Mutating a minibinder against UPF0228 protein MA_0511

The target was UPF0228 protein MA_0511 from Methanosarcina acetivorans.

Target sequence: MSKINKEIAIFIVFLILVALWGLFVKVPVEETKTPDPESQVSGMTIQFKDGISESEVRTILQNCNMTRNYRMTYDNSSEDYYIMADKDNWSDIRRELVDEMKETNKKNWTVSTPAHVIRKEDYYVLPISGQAIKDEKFLAILDKYDIGVEKFLWCDISFLYSDGPLTYWIPKEDAIRIKNELEQNDNIFSVQFDYLFPPFDPTT

Starting binder: GILLREYYTFTFPADPDGDDDLLTLFLELVQTRDGDETTVRITARAIVNGTLDDPDPDDVQTVQVIFPAGTDPDDIDMEAVAERILRILRS

Here is the predicted structure of the unmutated complex.
């Protein structure tokens, strides 16, 4: 047997052993458990800082293991605004803004309620309405604290059955991992899960 | 464009074991139109023992529910949606 034939034979034996090892290494068969409806995440709504491009968003998502094909809609045209308030000033800023809303008594004219506040490490992100940014009293409060108005960017993710067009779901534990990875990016304010109503039939 | 924006409030025990704590869900329903298609999205803010005026921001949880394209908001059972949101929060 020539040296070349021996080397080919050794290589072939190695490939057979790797294949046999794959047969004996049982990847834990994920128990095909019908997921509870509460564990079916159908999509994500992602809020970004102003200034990030659609191509940058696509790159961020490509670097995540999204586990399933998805559709992405990037929206930089909405009139969704926010301010950032240092934690040291938050109580005073919130009180003045809330008091201004009560004085105007407008039903949908908002600084959003405190329930819409996004907490970051050193500051709060407060969503505000397009009407508020045109109001002289609101602007005077912002000027008092040296706060600028910024615009949100939105990205909606819909997970797909196969290549689409039908919306589907991923397990909640995968969605939580993705959320945690995305929220490490300084340009991402929040990742919210979308749940379809009614939930998917677990038998299909 | 936004066709409809509505608000709902639901209150539940925060802990099914009979704790005095209350969980309040503040729901915002938004219907939008994109071309010939409409969509409905409900965003819930969940606050334990809080009010709209003074929740601790760290205690606010958010759940978002979406509906099949073309869903008529008048056909939505808001109590069923609130109960699903509650189960999501408790899971």
């Amino acid at each position: 047997m020539s040296k070349i034939n021996k080397e080919i034979a050794i290589f072939i034996v190695f490939l057979i052993l790797v294949a046999l090892w794959g047969l004996f290494v049982k990847v834990p068969v994920e128990e095909t458990k019908t997921p509870d409806p509460e564990s079916q995440v159908s999509g994500m709504t992602i809020q970004f800082k102003d200034g990030i491009s659609e191509s940058e968003v696509r790159t961020i998502l490509q670097n995540c293991n999204m586990t399933r094909n998805y559709r992405m809609t990037y929206d930089n045209s909405s009139e969704d605004y926010y301010i950032m308030a240092d934690k040291d000033n938050w109580s005073d800023i919130r009180r003045e803004l809330v008091d201004e809303m009560k004085e105007t008594n407008k039903k949908n004219w908002t600084v959003s309620t405190p329930a819409h506040v996004i907490r970051k490490e050193d500051y709060y992100v407060l969503p505000i309405s397009g009407q508020a940014i045109k109001d002289e009293k609101f602007l005077a409060i912002l000027d008092k604290y040296d706060i600028g108005v910024e615009k949100f960017l939105w990205c909606d993710i819909s997970f797909l059955y196969s290549d689409g067009p039908l919306t589907y779901w991923i397990p909640k534990e995968d969605a939580i991992r993705i959320k945690n990875e995305l929220e490490q990016n300084d340009n991402i304010f929040s990742v919210q899960f979308d749940y379809l109503f009614p939930p998917f039939d677990p038998t299909t | 464009g936004i066709l409809l924006r509505e608000y709902y409030t639901f209150t539940f025990p925060a802990d099914p074991d009979g704790d005095d704590d209350l969980l309040t869900l503040f729901l915002e329903l938004v219907q939008t139109r994109d071309g010939d298609e409409t969509t409905v999205r409900i965003t819930a803010r969940a606050i334990v023992n809080g009010t709209l005026d003074d929740p601790d921001p760290d205690d606010v949880q958010t759940v978002q529910v979406i509906f099949p394209a073309g869903t008529d908001p008048d056909d939505i059972d808001m109590e069923a949606v609130a109960e699903r949101i509650l189960r999501i929060l408790r899971s």

All structures and outcomes here were computed, and none was measured in an assay.

The first mutant combined I47L, P68Y, A80V and R84M. In the starting binder, I47 grazed target A115, P68 grazed target L196 and F197, and A80 rested on F197. Binder R84 lay against target F197 and P199 and hydrogen bonded to the backbone of P37 and L196. In the predictions, the set appeared neutral, so the starting design remained the reference. Y68 gained contact with target L196 through P198, while M84 touched P37 and F197 without the arginine's hydrogen bonds. Gains and losses may have cancelled.

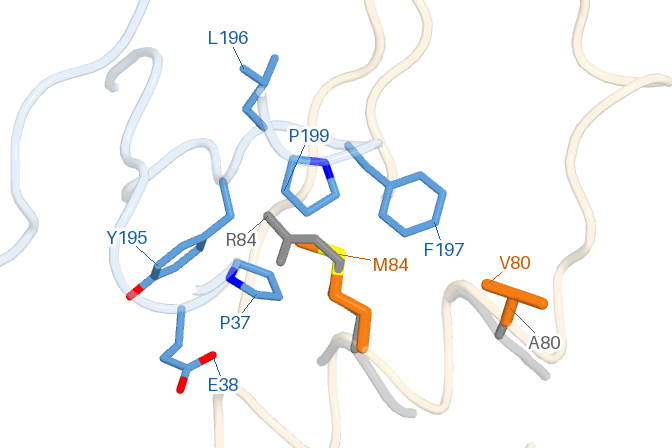
R84M and A80V near target P37, Y195, F197 and P199, with old side chains gray, new ones orange and target residues blue. The close-ups each come from a single predicted structure, whose polar contacts are dashed; a bond that most other predictions lack is treated as absent in the text.

Next came T11L, I66D and F67L. T11 had no stable target contact. On the binder's fourth strand, I66 touched target D194 and L196 and paired its backbone with Y195 and F197, while binder F67 leaned on F197. This mutant was predicted to perform far worse than the reference, and no reliable binding mode emerged. An aspartate beside target D194 could cause repulsion, though the other mutations may also have contributed.

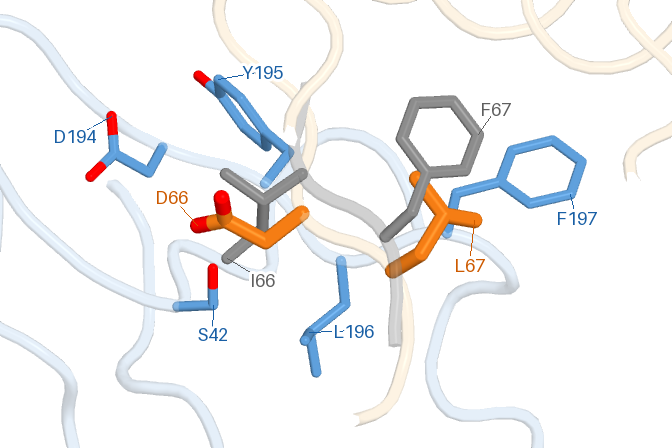
I66D and F67L beside target D194, L196 and F197.

Q64R changed a fourth-strand glutamine that hydrogen bonded to target T45 and D194. The mutant was expected to bind about as strongly as the reference. The arginine kept the T45 bond and formed salt bridges with target D156 and D194, but the binder shifted and its R45 left target A115 and H116. That loss may have offset the new charge pairing.

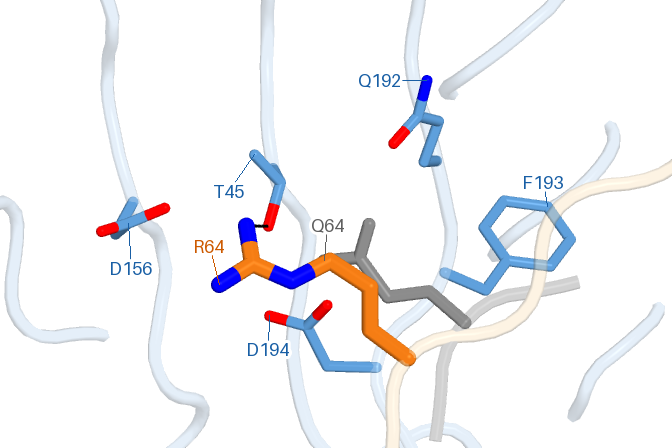
Q64R among target T45, D156 and D194.

A80L enlarged the binder helix residue resting on target F197. In the models, it appeared to compromise binding. Leucine still touched F197, but binder R41 lost its salt bridge to target D156, and binder I66 lost contact with target D194. Since valine had been tolerated in a combination, leucine may have been just bulky enough to displace the binder.

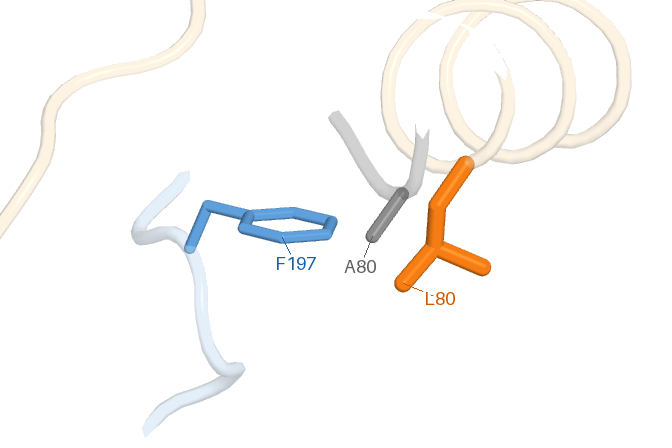
A80L next to target F197.

R45Q, V65Q and R84I went in together. Binder R45 had contacted target A115 and H116, V65 had touched target F197, and R84 had lain against target F197 and P199. Against the target, this mutant was computed to perform far worse than the reference. It could not be placed with confidence, so its contacts cannot show which mutation was responsible.

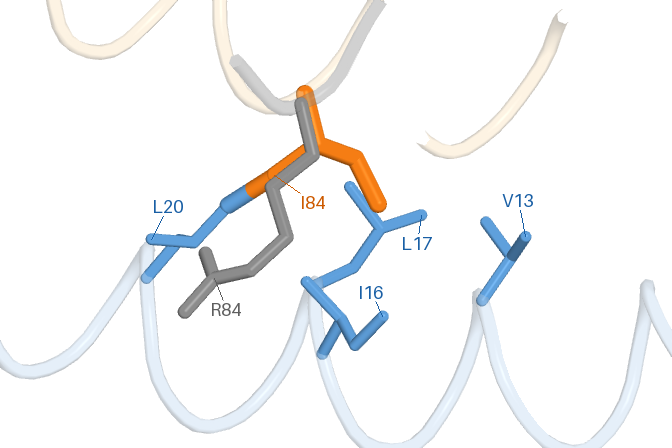
R84I with target V13, I16, L17 and L20, the old binder overlaid on the new pose.

Another mutant carried D34T, R41K and R84F. D34 had no lasting target contact, R41 on the third strand paired with target D156, and R84 on the helix bonded to the target backbone. This one was predicted to bind far more strongly and became the reference. T34 stayed off the target, while K41 kept the salt bridge and added a hydrogen bond to target T45. F84 settled among target P37, Y195, L196, F197 and P199. An aromatic ring plausibly suits that patch of prolines and other nonpolar surfaces, although R84F was never tested alone.

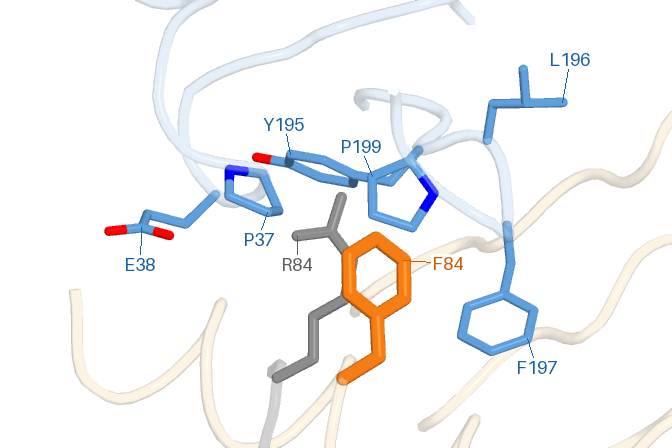
R84F with target P37, Y195, L196, F197 and P199.

R5Y, D56W and I88Y followed. Of the old residues, only I88 consistently touched the target, at E38 and Y195. The combination appeared neutral for predicted binding and was not kept. Binder W56 reached a largely hydrophobic surface including target L97, V98, M101, V117 and L126, and Y88 hydrogen bonded to target Y195. Losses elsewhere, including the bond from binder Q64 to target D194, may have balanced that extra burial.

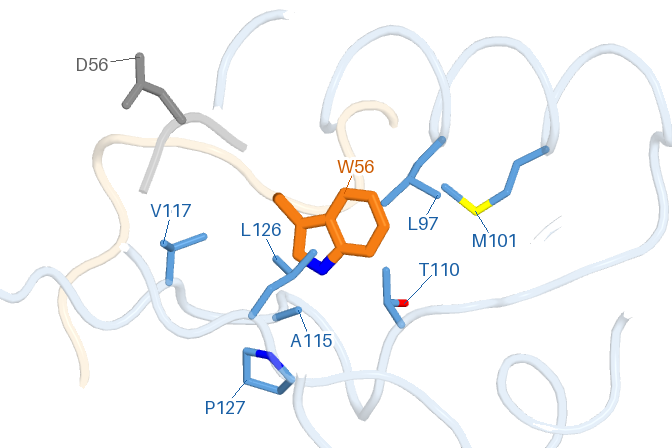
D56W near target L97, M101, V117 and L126, the old binder overlaid on the new pose.

K41S removed the lysine that reached target T45 and D156. In the calculations, it performed worse than the reference. Serine made no persistent target contact, probably because it was too short to span the gap.

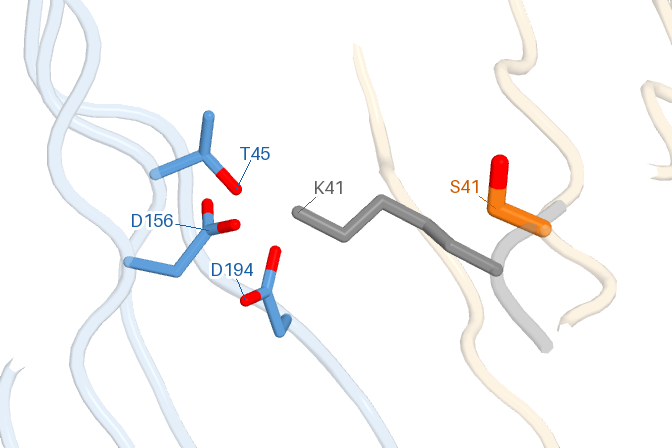
K41S opposite target T45, D156 and D194.

K41A replaced the same link to target T45 and D156 with a methyl group. The mutant was expected to bind less strongly than the reference. Alanine also fell short of the target, and as with serine, binder F84 lost contact with target L196. A small residue here may loosen other parts of the interface.

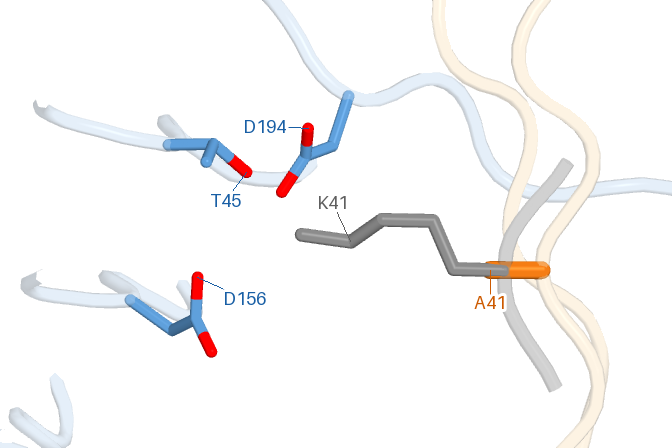
K41A opposite target T45, D156 and D194.

The next set was F12Y, T34D, K41R and P55A. F12 and T34 had no regular target partners, K41 held target T45 and D156, and P55 brushed target R94. Predicted binding appeared about unchanged, and the reference stayed. R41 formed salt bridges with target D156 and D194, suggesting that either long basic residue could serve. Restoring the starting residues at 34 and 41 without an evident cost also pointed toward F84 as the main source of the earlier gain, though F12Y and P55A blurred the comparison.

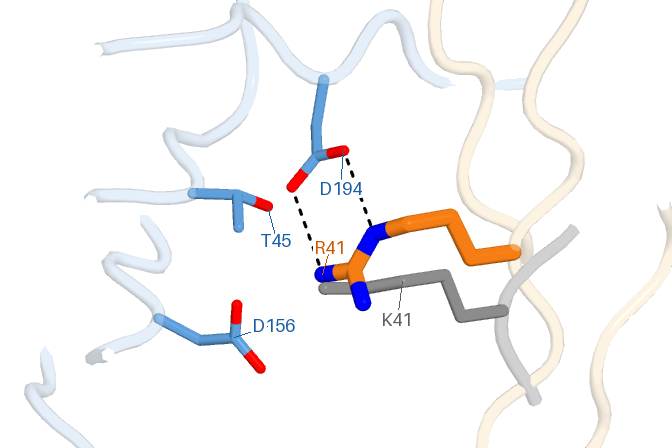
K41R with target T45, D156 and D194.

R5S, K41L and T43M changed the noncontacting R5, the lysine facing target T45 and D156, and a threonine touching target P114. This mutant was modelled as performing on par with the reference and was set aside. None of the new residues held a target contact, so the contacts do not explain why losing the lysine was tolerated. Leucine's bulk may have supplied something serine and alanine lacked, or the other mutations may have compensated.

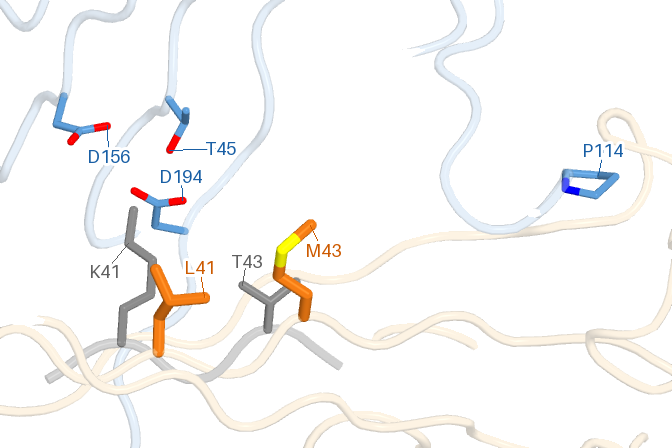
K41L and T43M near target T45, P114, D156 and D194.

T43L alone replaced the binder threonine beside target P114. It was predicted to bind about as strongly as the reference. Leucine only skimmed target H116 and Q192, suggesting that a larger hydrophobic side chain found little to bury against here.

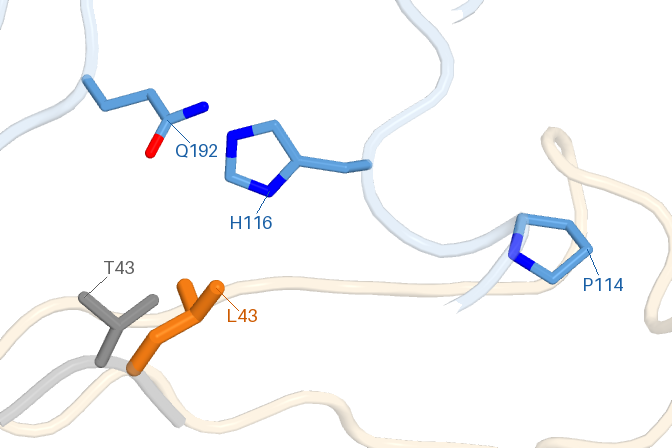
T43L near target P114, H116 and Q192.

S91Q lengthened the binder's terminal residue, which touched target E38. In the predictions it appeared neutral, and serine was retained. Glutamine hydrogen bonded to target K172 and the backbone of E38, while binder V63 lost contact with target Y195. Bonds at a chain end may add little because they compete with water and restrain a mobile residue.

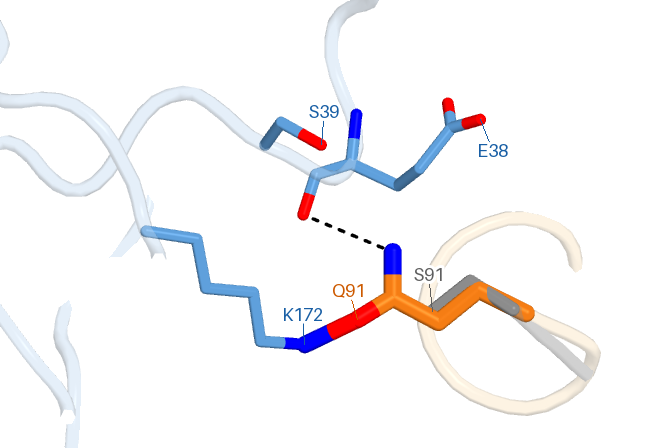
S91Q beside target E38, S39 and K172.

Q64N shortened an amide side chain that, in the current reference, hydrogen bonded to target T45, Q192 and D194. The mutant was computed to perform slightly better and became the reference. Asparagine kept those bonds, and its backbone paired with target F193 as well as Y195. The shorter side chain may have let the strands sit together a little more neatly.

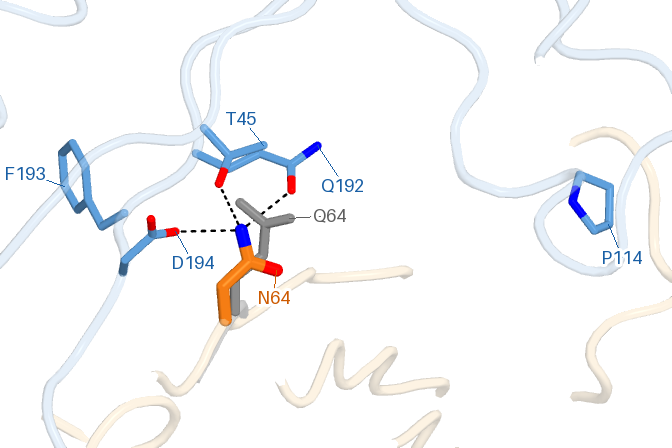
Q64N among target T45, Q192, F193 and D194.

G18D, L52G, N64R and I66Q were then combined. G18 had no stable contact, and L52 lightly touched target T113 and P114. N64 bonded to target T45, Q192 and D194, and I66 lay against target D194 and L196. This mutant was expected to bind less strongly than the reference. R64 formed a salt bridge with target D194 but lost backbone pairing with F193, while Q66 bonded to target S42 and gave up L196. Weaker pairing and lost hydrophobic contact may have outweighed the polar gains, and glycine may have loosened the loop.

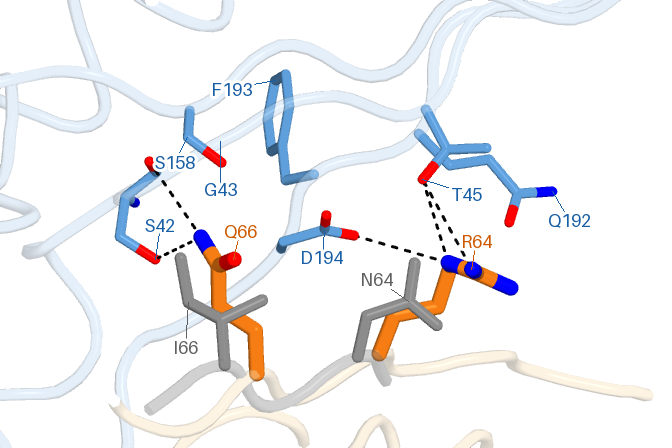
I66Q and N64R with target S42, T45, Q192 and D194.

Another combination was L52E, P55V, T62V and L86V. In the binder loop, L52 grazed target T113 and P114, and P55 touched target R94. T62 brushed target H116 and Q192, while L86 had no consistent contact. In the models, the set appeared to boost binding, and it became the reference. E52 made backbone hydrogen bonds to target T113 and A115, V55 nestled against target P114 and A115, and V62 met target Q192. Binder R45 also bonded to the backbone of target A115, and binder P57 reached target W90. Better seating of the loop seems a likelier reason than the new charge, but no single mutation can take the credit.

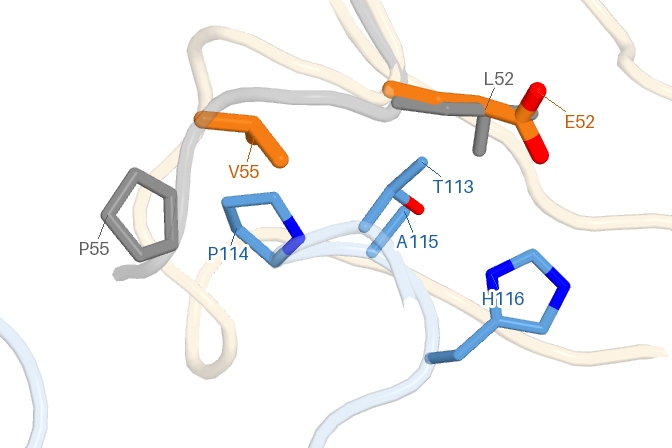
L52E and P55V along target T113 through H116, the old binder overlaid on the new pose.

R45N, N64E and I88F were tried together. R45 had contacted target A115 and H116, N64 had bonded to target T45, Q192 and D194, and I88 had touched target E38 and Y195. The mutant was predicted to perform far worse than the reference, with no dependable placement on the target. Glutamate near target D156 and D194 could have been repelled, and asparagine may have lacked the arginine's reach, but these effects were not separated.

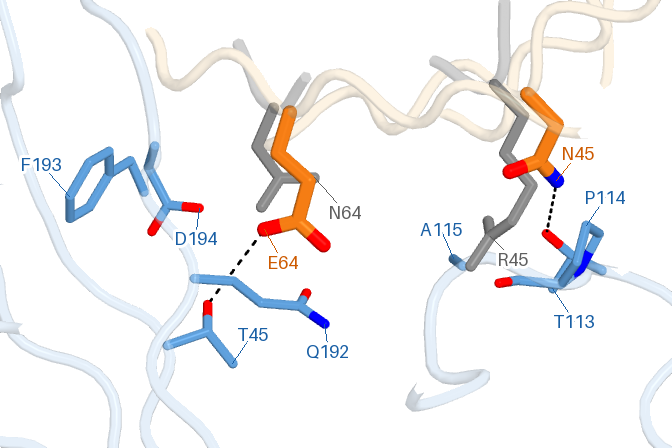
N64E and R45N with target T45, A115, Q192 and D194.

The best design overall carried D34T, R41K, L52E, P55V, T62V, Q64N, R84F and L86V. It had a confidently modelled interface and was predicted to bind far better than the start.

Final binder: GILLREYYTFTFPADPDGDDDLLTLFLELVQTRTGDETTVKITARAIVNGTEDDVDPDDVQVVNVIFPAGTDPDDIDMEAVAEFIVRILRS

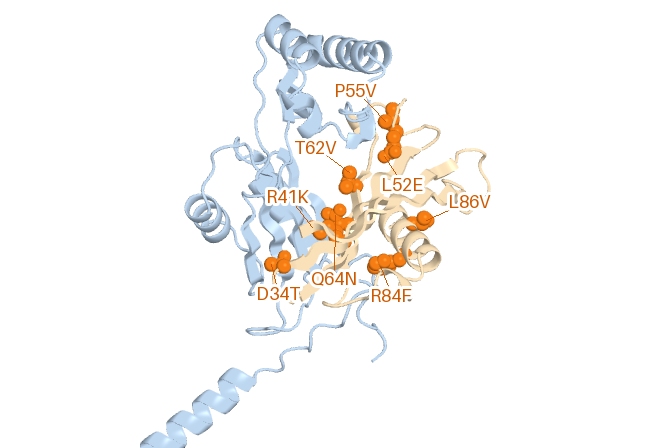
The final complex, with the target pale blue, the binder pale orange and side chains that differ from the start as orange spheres.

The predictions favored a binder strand paired with the backbone of target F193, Y195 and F197. On that strand, they preferred an amide at binder position 64, with asparagine slightly ahead, and retained hydrophobic I66 and F67 beside target L196 and F197. On the helix, they favored a design with phenylalanine at 84 against target P37, Y195, F197 and P199, and a small residue at 80. Lysine or arginine at binder 41 suited target D156, although leucine was tolerated in one combination. Around target T113 through H116, the favored arrangement used binder R45, backbone bonds from position 52 and valine at 55.

The single mutations to avoid were serine or alanine at binder 41 and leucine at 80. Acidic residues at 64 or 66, near target D194, and replacements of binder R45 also looked risky, though that evidence came only from combinations. Extra contacts from binder positions 56, 68 and 91 brought no predicted gain in the mutants that carried them.